The target was a type II toxin-antitoxin system PemK/MazF family toxin from Eubacteriales, possibly a single domain of it.

Target sequence: MVELKDGTLELTRGTVVYVRNENASGHVVNGIHPAVVIQNDIGNKYSPTVIVAFLTSKVKRLDMKTHVVLQNYDNLRVSVVKTEQMATIDKRDILSVVEKLRLEDMARVDVAVRVSLGLGVN

Starting minibinder sequence: QLPGYPGKLPQTPEEVEEFLKAIAEYYGLPVEELKEIIEKNPEPAELFDKLIEKGISSADAIWVIRAVD

Backbone model:
Amino acid sequence: MVELKDGTLELTRGTVVYVRNENASGHVVNGIHPAVVIQNDIGNKYSPTVIVAFLTSKVKRLDMKTHVVLQNYDNLRVSVVKTEQMATIDKRDILSVVEKLRLEDMARVDVAVRVSLGLGVN
Amino acid sequence: QLPGYPGKLPQTPEEVEEFLKAIAEYYGLPVEELKEIIEKNPEPAELFDKLIEKGISSADAIWVIRAVD
């Protein structure tokens, strides 16, 4: 379980978070962005960092195998998981947890992650 | 009150207006001042920092950012 100072926050695979993503060079995505946790839950429990894939509200290419459209969530507008846009984020840069993806959407994310990483697809 | 707003994202302009009024009332801030902060800080990171500066919690600041996105 990931602990915040004033409350309990559990980060598990499929959790949607808002993160502040900063780097010294400014060559990666900067600012506050929504993302989904794609790291395994042992890492989520014990590592000071998590691996995420960023979300966007801009739907420009519907045929990309690395993208997963998310819809029909009370706490998310229609969004796209861009699994080719992965990052390692320090847990201290997680500003809020806002949703947990349904299992069927995470299954699609799993396939898209494998495509993004050049691994076999199922 | 509003800690962790009930988890339903405002969908219509009327719902956003009601949400912003509720935030403003909870934090003792005039709603027009909150609207001005939002208008003047369209980038989420800058908006977040300004909302924190006004004493709004991290969770509520994220809800404001999401509601007006």

All structures and outcomes here were predicted by computation, not measured by experiment.

## Mutant 1: L9E+A45L

The predicted grip of L9E+A45L neither tightened nor loosened appreciably. In the binder's loop, E9 kept leucine's contact with target R77 and added a salt bridge. On helix 3, L45 reached beyond target I32 to R20, E22 and G31. However, the binder shifted and its D49 lost a salt bridge to target R20, so gains and losses may have cancelled. The starting design remained the parent.

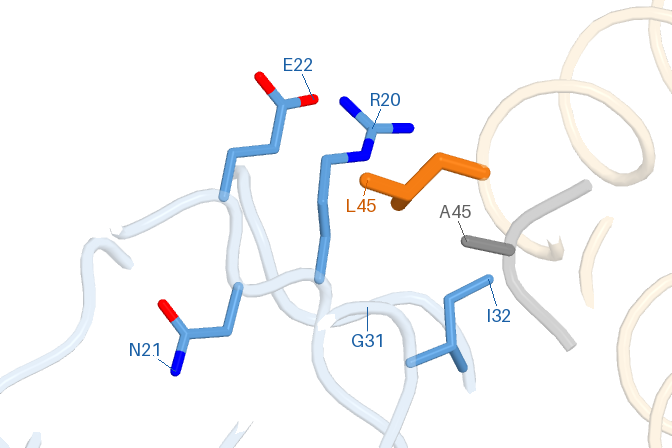
A45L beside target R20, E22, G31 and I32, with the old side chain gray, the new one orange and target residues blue. The close-ups each come from a single predicted structure, whose polar contacts are dashed; the text goes by what most predictions agree on, which may be fewer bonds.

## Mutant 2: K8E+L9T

K8E+L9T reduced predicted target engagement, and the mutant could not be placed reliably. In the parent, K8 had grazed target D74 and N75, while L9 lay against target R77. Glutamate might have been repelled by D74, or threonine might have been too short to cover R77. Neither edit was kept.

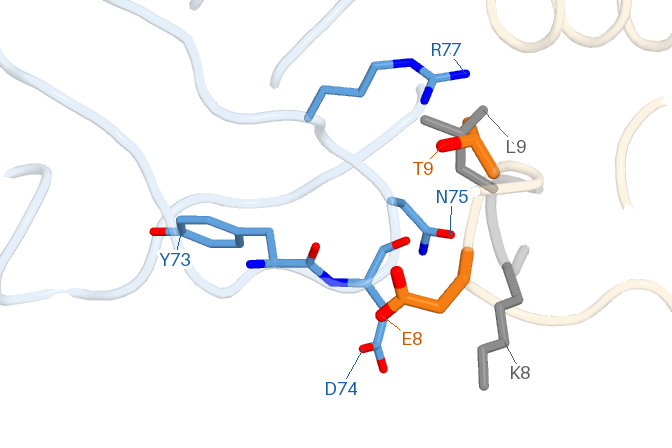
K8E+L9T laid onto the parent's pose, near target Y73, D74, N75 and R77.

## Mutant 3: F48Y

The F48Y mutant was predicted to bind far better and became the parent. On helix 3, tyrosine retained phenylalanine's contacts with target I32 and L95, and binder S58 now rested against target K5. The aromatic ring still suited these aliphatic neighbors, but the added hydroxyl showed no hydrogen bond, leaving the size of the gain unexplained.

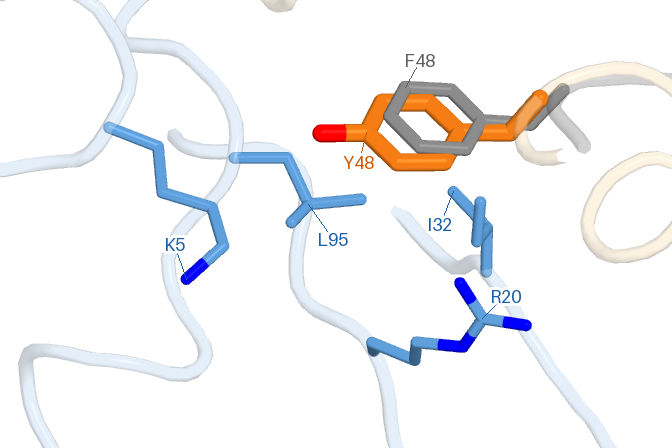
F48Y among target K5, R20, I32 and L95.

## Mutant 4: K8N+A59H

With K8N+A59H, the modelled association seemed to hold at the parent's level. Both positions had been marginal to the interface. Now the backbone of N8 hydrogen-bonded to target N75, and H59 on helix 4 to target S96. Such bonds may do little more than replace bonds to water. The parent was retained.

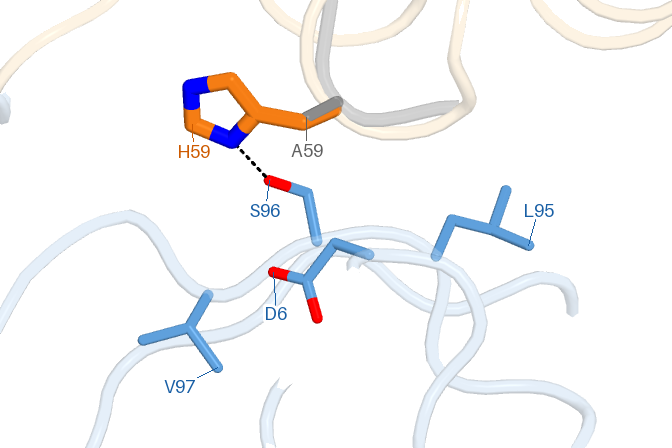
A59H near target D6, L95, S96 and V97.

## Mutant 5: A45Y+D49G

Predicted binding after A45Y+D49G was far weaker, with no dependable binding mode, and the pair was dropped. A45 had touched target I32, and D49 had paired with target R20. Tyrosine could have crowded the site, while glycine removed the charge and could have destabilized helix 3.

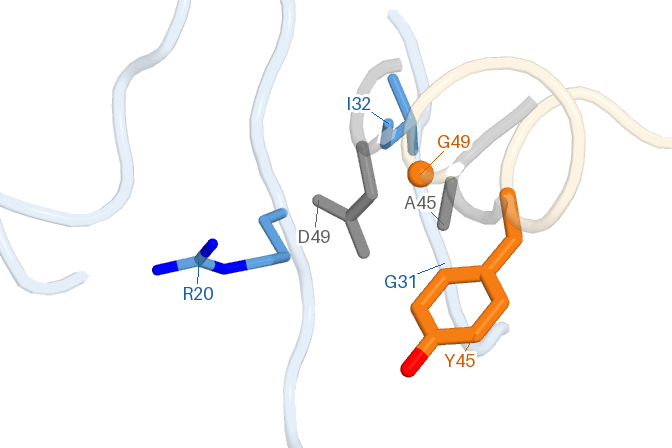
A45Y+D49G facing target R20, G31 and I32.

## Mutant 6: S58E

The computed grip of S58E loosened greatly, and the edit was rejected. On helix 4, serine had touched target K5 and hydrogen-bonded to the backbone of target L95. Glutamate lost that bond and only brushed K5, despite their opposite charges. Binder Y48 also parted from target L95, and binder I62 from target Y18, suggesting that the longer side chain disturbed the surrounding fit.

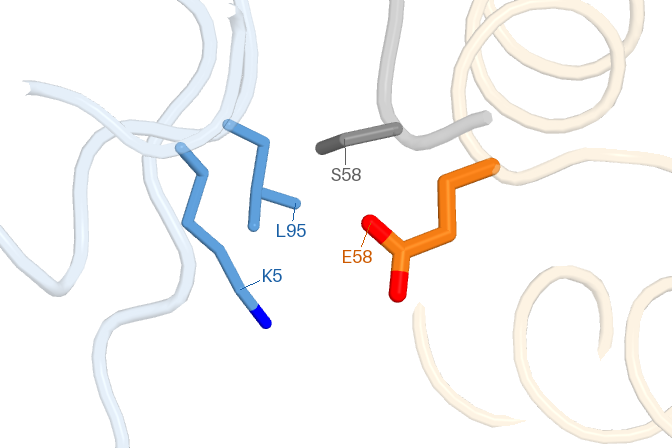
S58E beside target K5 and L95.

## Mutant 7: I62S

I62S sharply reduced predicted engagement and left the binder's placement uncertain, so it was discarded. From helix 4, isoleucine had nestled against Y18, L95 and S96 on the target's strands. A small, polar serine presumably could not cover this largely hydrophobic surface. As a lone edit, it showed how much the model depended on I62.

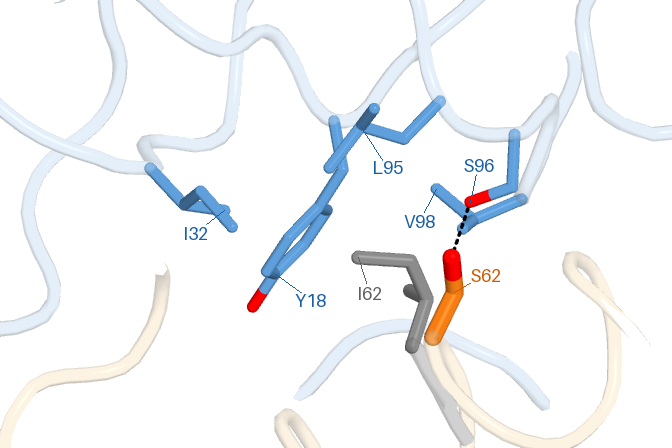
I62S against target Y18, I32, L95, S96 and V98.

## Mutant 8: K8E+I62P

The K8E+I62P mutant was expected to bind far worse, gave no trustworthy complex and was set aside. Proline replaced the isoleucine that had met target Y18, L95 and S96 and, lacking an amide hydrogen, probably disrupted helix 4. That might have sufficed, although K8E again put an acid near target D74.

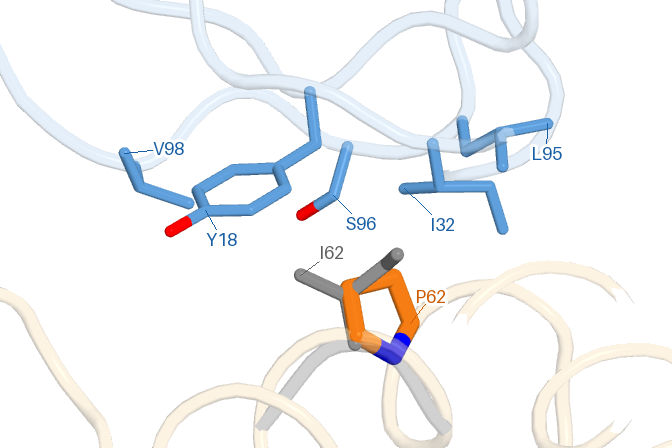
I62P laid onto the parent's pose, near target Y18, I32, L95, S96 and V98.

## Mutant 9: P44R

With P44R, the predicted association seemed essentially unchanged. On helix 3, proline had only skimmed target I32, whereas arginine lay against it and hydrogen-bonded to its backbone. The cost of ordering a long, flexible side chain may have offset these contacts. The edit was not adopted.

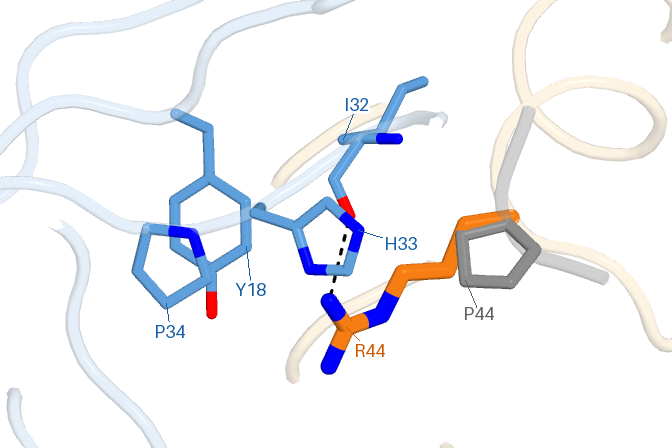
P44R near target Y18, I32, H33 and P34.

## Mutant 10: K8R+R66M

Computed binding after K8R+R66M was stronger, and this mutant became the parent. R8 settled against target D74, which lysine had scarcely reached. On helix 4, M66 gave up arginine's hydrogen bond to the backbone of target N75, but kept its contacts with target Y18 and V98 and its own backbone bond to target R77. Binder L9 gained a backbone-to-backbone bond with target D74, and binder W63 met target N75. Methionine plausibly suited the hydrophobic patch and arginine the acidic loop residue, but neither edit was tested alone.

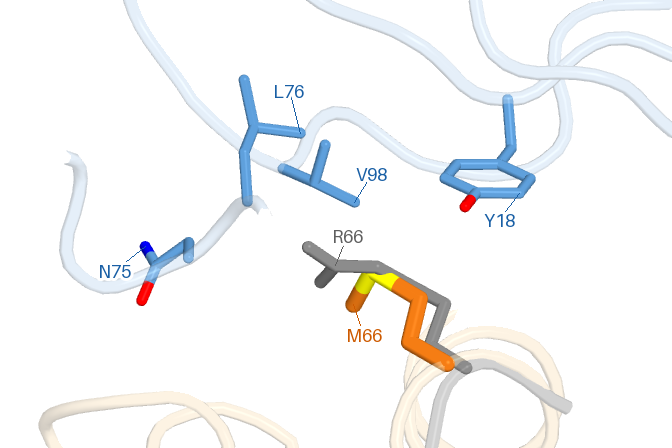
R66M beside target Y18, N75, L76 and V98.

## Mutant 11: S58A+A67H

The modelled grip of S58A+A67H loosened markedly, and the parent stood. Without a hydroxyl, A58 lost the hydrogen bond to the backbone of target L95. Farther along helix 4, H67 lost the backbone bond that alanine had made to target R77. Either loss could have mattered, though the first echoed S58E.

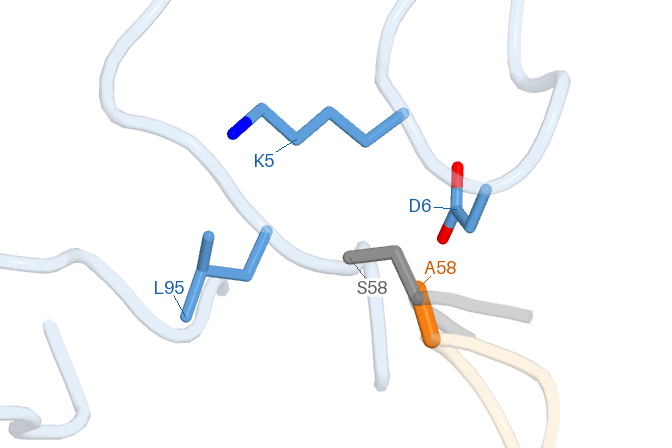
S58A near target K5, D6 and L95.

## Mutant 12: Y48W

Y48W lowered predicted engagement and was not carried forward. Tryptophan preserved tyrosine's contacts with target I32 and L95 and also reached target K5, so the contacts did not explain the decline. Since tyrosine had also surpassed phenylalanine, its particular shape or polar tip may have mattered more than bulk.

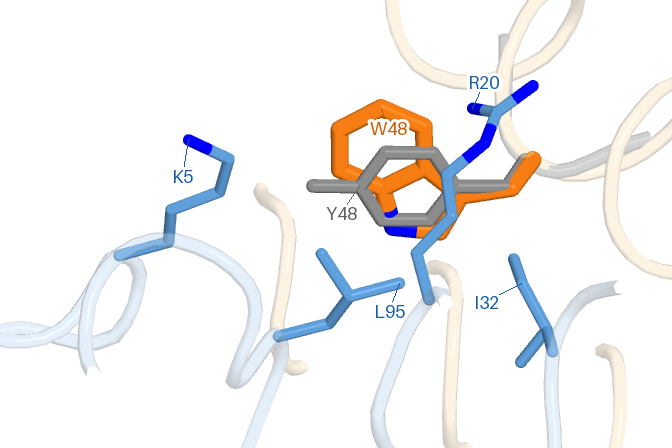
Y48W among target K5, R20, I32 and L95.

## Mutant 13: A45L+D69Y

The A45L+D69Y mutant was predicted to bind far worse, lacked a convincing placement and was dropped. A45 had contacted target I32, while the terminal D69 lay loosely by target R77, where its negative charge may have helped. A45L had been tolerated earlier, but with another partner edit, another parent and a shifted pose, so neither edit could be singled out.

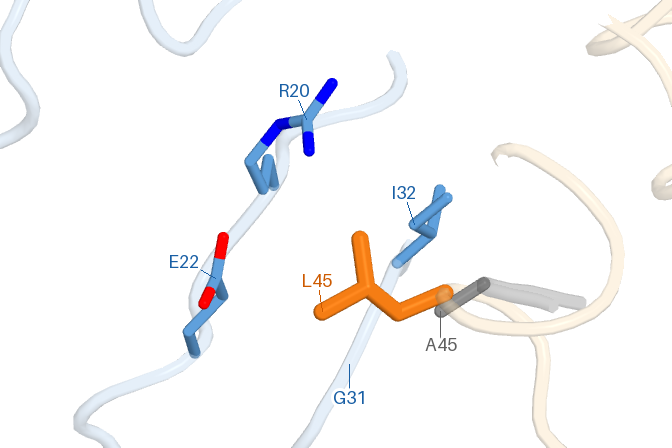
A45L near target R20, E22, G31 and I32.

## Mutant 14: I62M+W63E

With I62M+W63E, the computed association seemed to deteriorate severely, and its geometry became uncertain. Although hydrophobic, methionine may not have reproduced the fit of branched isoleucine against target Y18, L95 and S96. Glutamate meanwhile replaced the ring that had rested on target N75, adding negative charge near the loop bearing target D74. Both edits were discarded.

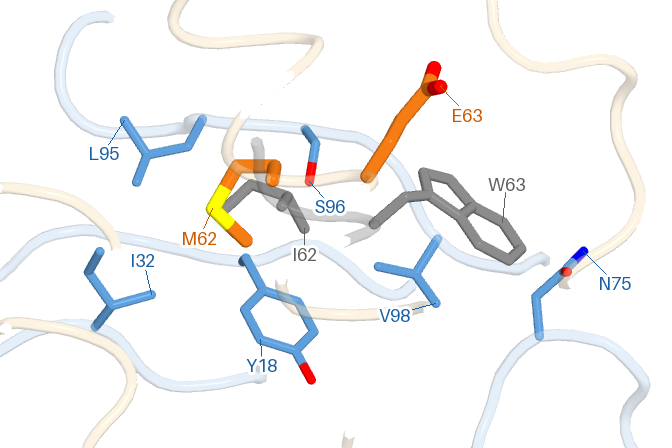
I62M+W63E facing target Y18, I32, N75, L95, S96 and V98.

## Mutant 15: L9K+D49Y

Predicted binding after L9K+D49Y was much weaker, with no reliable pose, and the parent was kept. L9 had lain against target N75 and R77, and D49 had formed the salt bridge to target R20. Lysine brought a like charge toward one arginine while tyrosine removed the opposite charge from the other, so both edits may have worsened the electrostatic match.

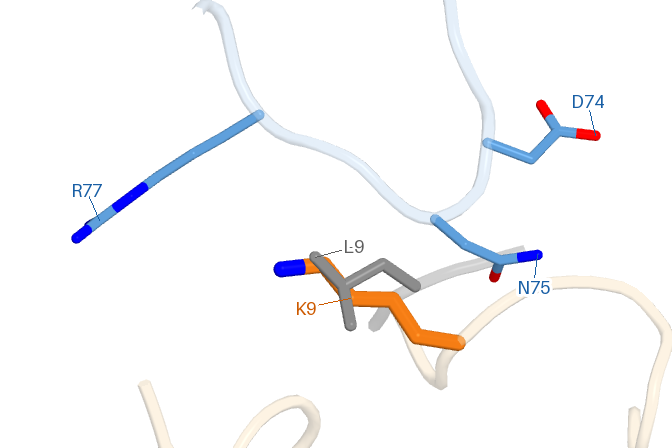
L9K near target D74, N75 and R77.

## Mutant 16: L9T+A45Q

The expected grip of L9T+A45Q loosened drastically, no credible complex emerged, and the pair was rejected. Short, branched threonine may have failed to replace leucine against target N75 and R77, or disturbed the backbone bond to target D74. Glutamine put a larger, polar group by target I32. L9T had now appeared in two weaker mutants, though never alone.

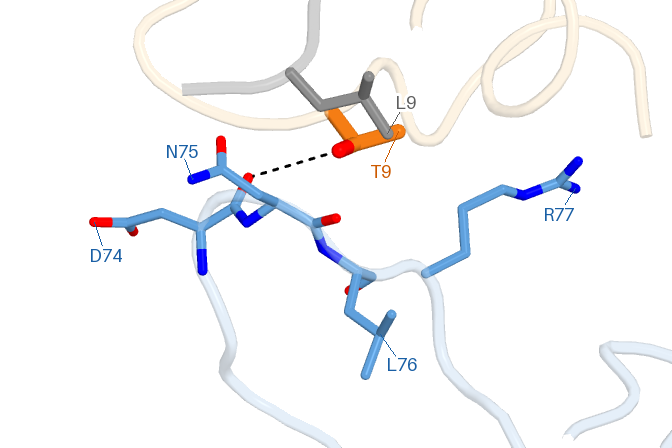
L9T near target D74, N75, L76 and R77.

## Mutant 17: Y48D+M66V

Y48D+M66V greatly reduced predicted engagement, left the pose unresolved and was not kept. Aspartate put a charge where the ring had covered target I32 and L95, probably an unfavorable exchange. Valine was shorter than methionine and arginine, both of which had reached target Y18 and V98, and is also less suited to a helix.

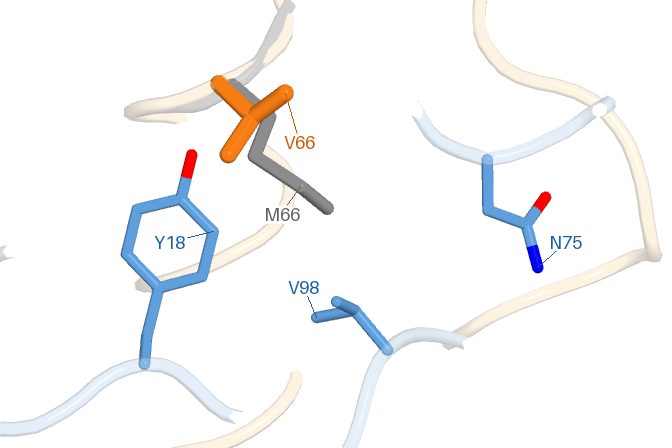
M66V laid onto the parent's pose, near target Y18, N75 and V98.

## Mutant 18: Q11R+W63R

The Q11R+W63R mutant was predicted to bind better, and both edits were kept. In the binder's loop, Q11 had only grazed target R77, whereas R11 hydrogen-bonded to the backbone of target Y73. R63 gave up tryptophan's contact with target N75 and found no steady partner. The new bond offered a plausible explanation, but the edits' separate contributions remained unknown.

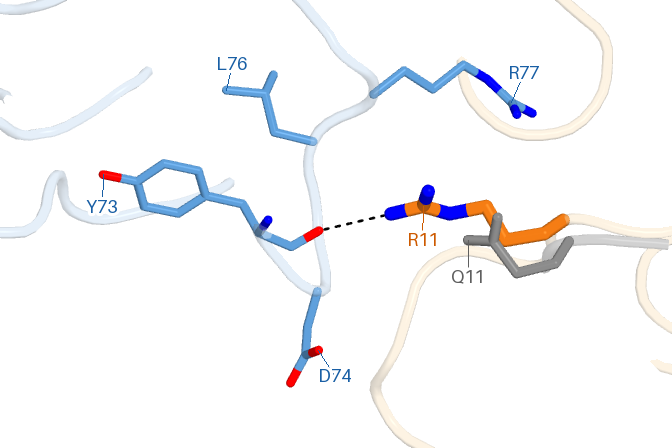
Q11R beside target Y73, D74, L76 and R77.

## The resulting design

The best design was mutant 18, carrying K8R+Q11R+F48Y+W63R+R66M. Its interface was modelled with confidence, and its predicted binding was far better than that of the starting design.

Final sequence: QLPGYPGRLPRTPEEVEEFLKAIAEYYGLPVEELKEIIEKNPEPAELYDKLIEKGISSADAIRVIMAVD

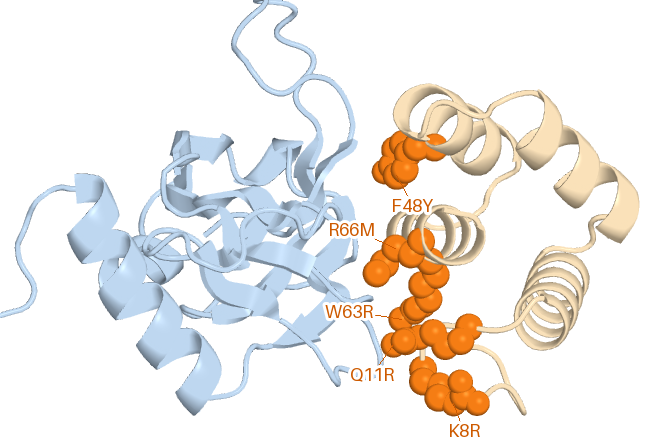
The final complex, with the target pale blue, the binder pale orange and side chains that differ from the start as orange spheres.

## What the target wanted

On the target's strands, the predictions favored closely fitted hydrophobic contacts: binder Y48 against target I32 and L95, and binder I62 against target Y18, L95 and S96. Tyrosine surpassed both other aromatics tried at 48, and every mutant replacing I62 fared far worse. A long side chain at binder 66, methionine in the best design, covered target Y18 and V98. Binder S58 supplied a small hydroxyl for the backbone of target L95, while binder D49 paired with target R20 and binder A45 sat against target I32.

Along the target's loop from Y73 to R77, the predictions favored arginines at binder 8 and 11, although each arrived with another edit, together with backbone hydrogen bonds from binder L9, M66 and A67.

The clearest edits to avoid were I62S, S58E and, less severely, Y48W. Evidence from paired edits also argued against glutamate at binder 8, threonine or lysine at 9, aspartate at 48, and replacing D49. Extra hydrogen bonds from binder 44 or 59 brought no evident predicted gain.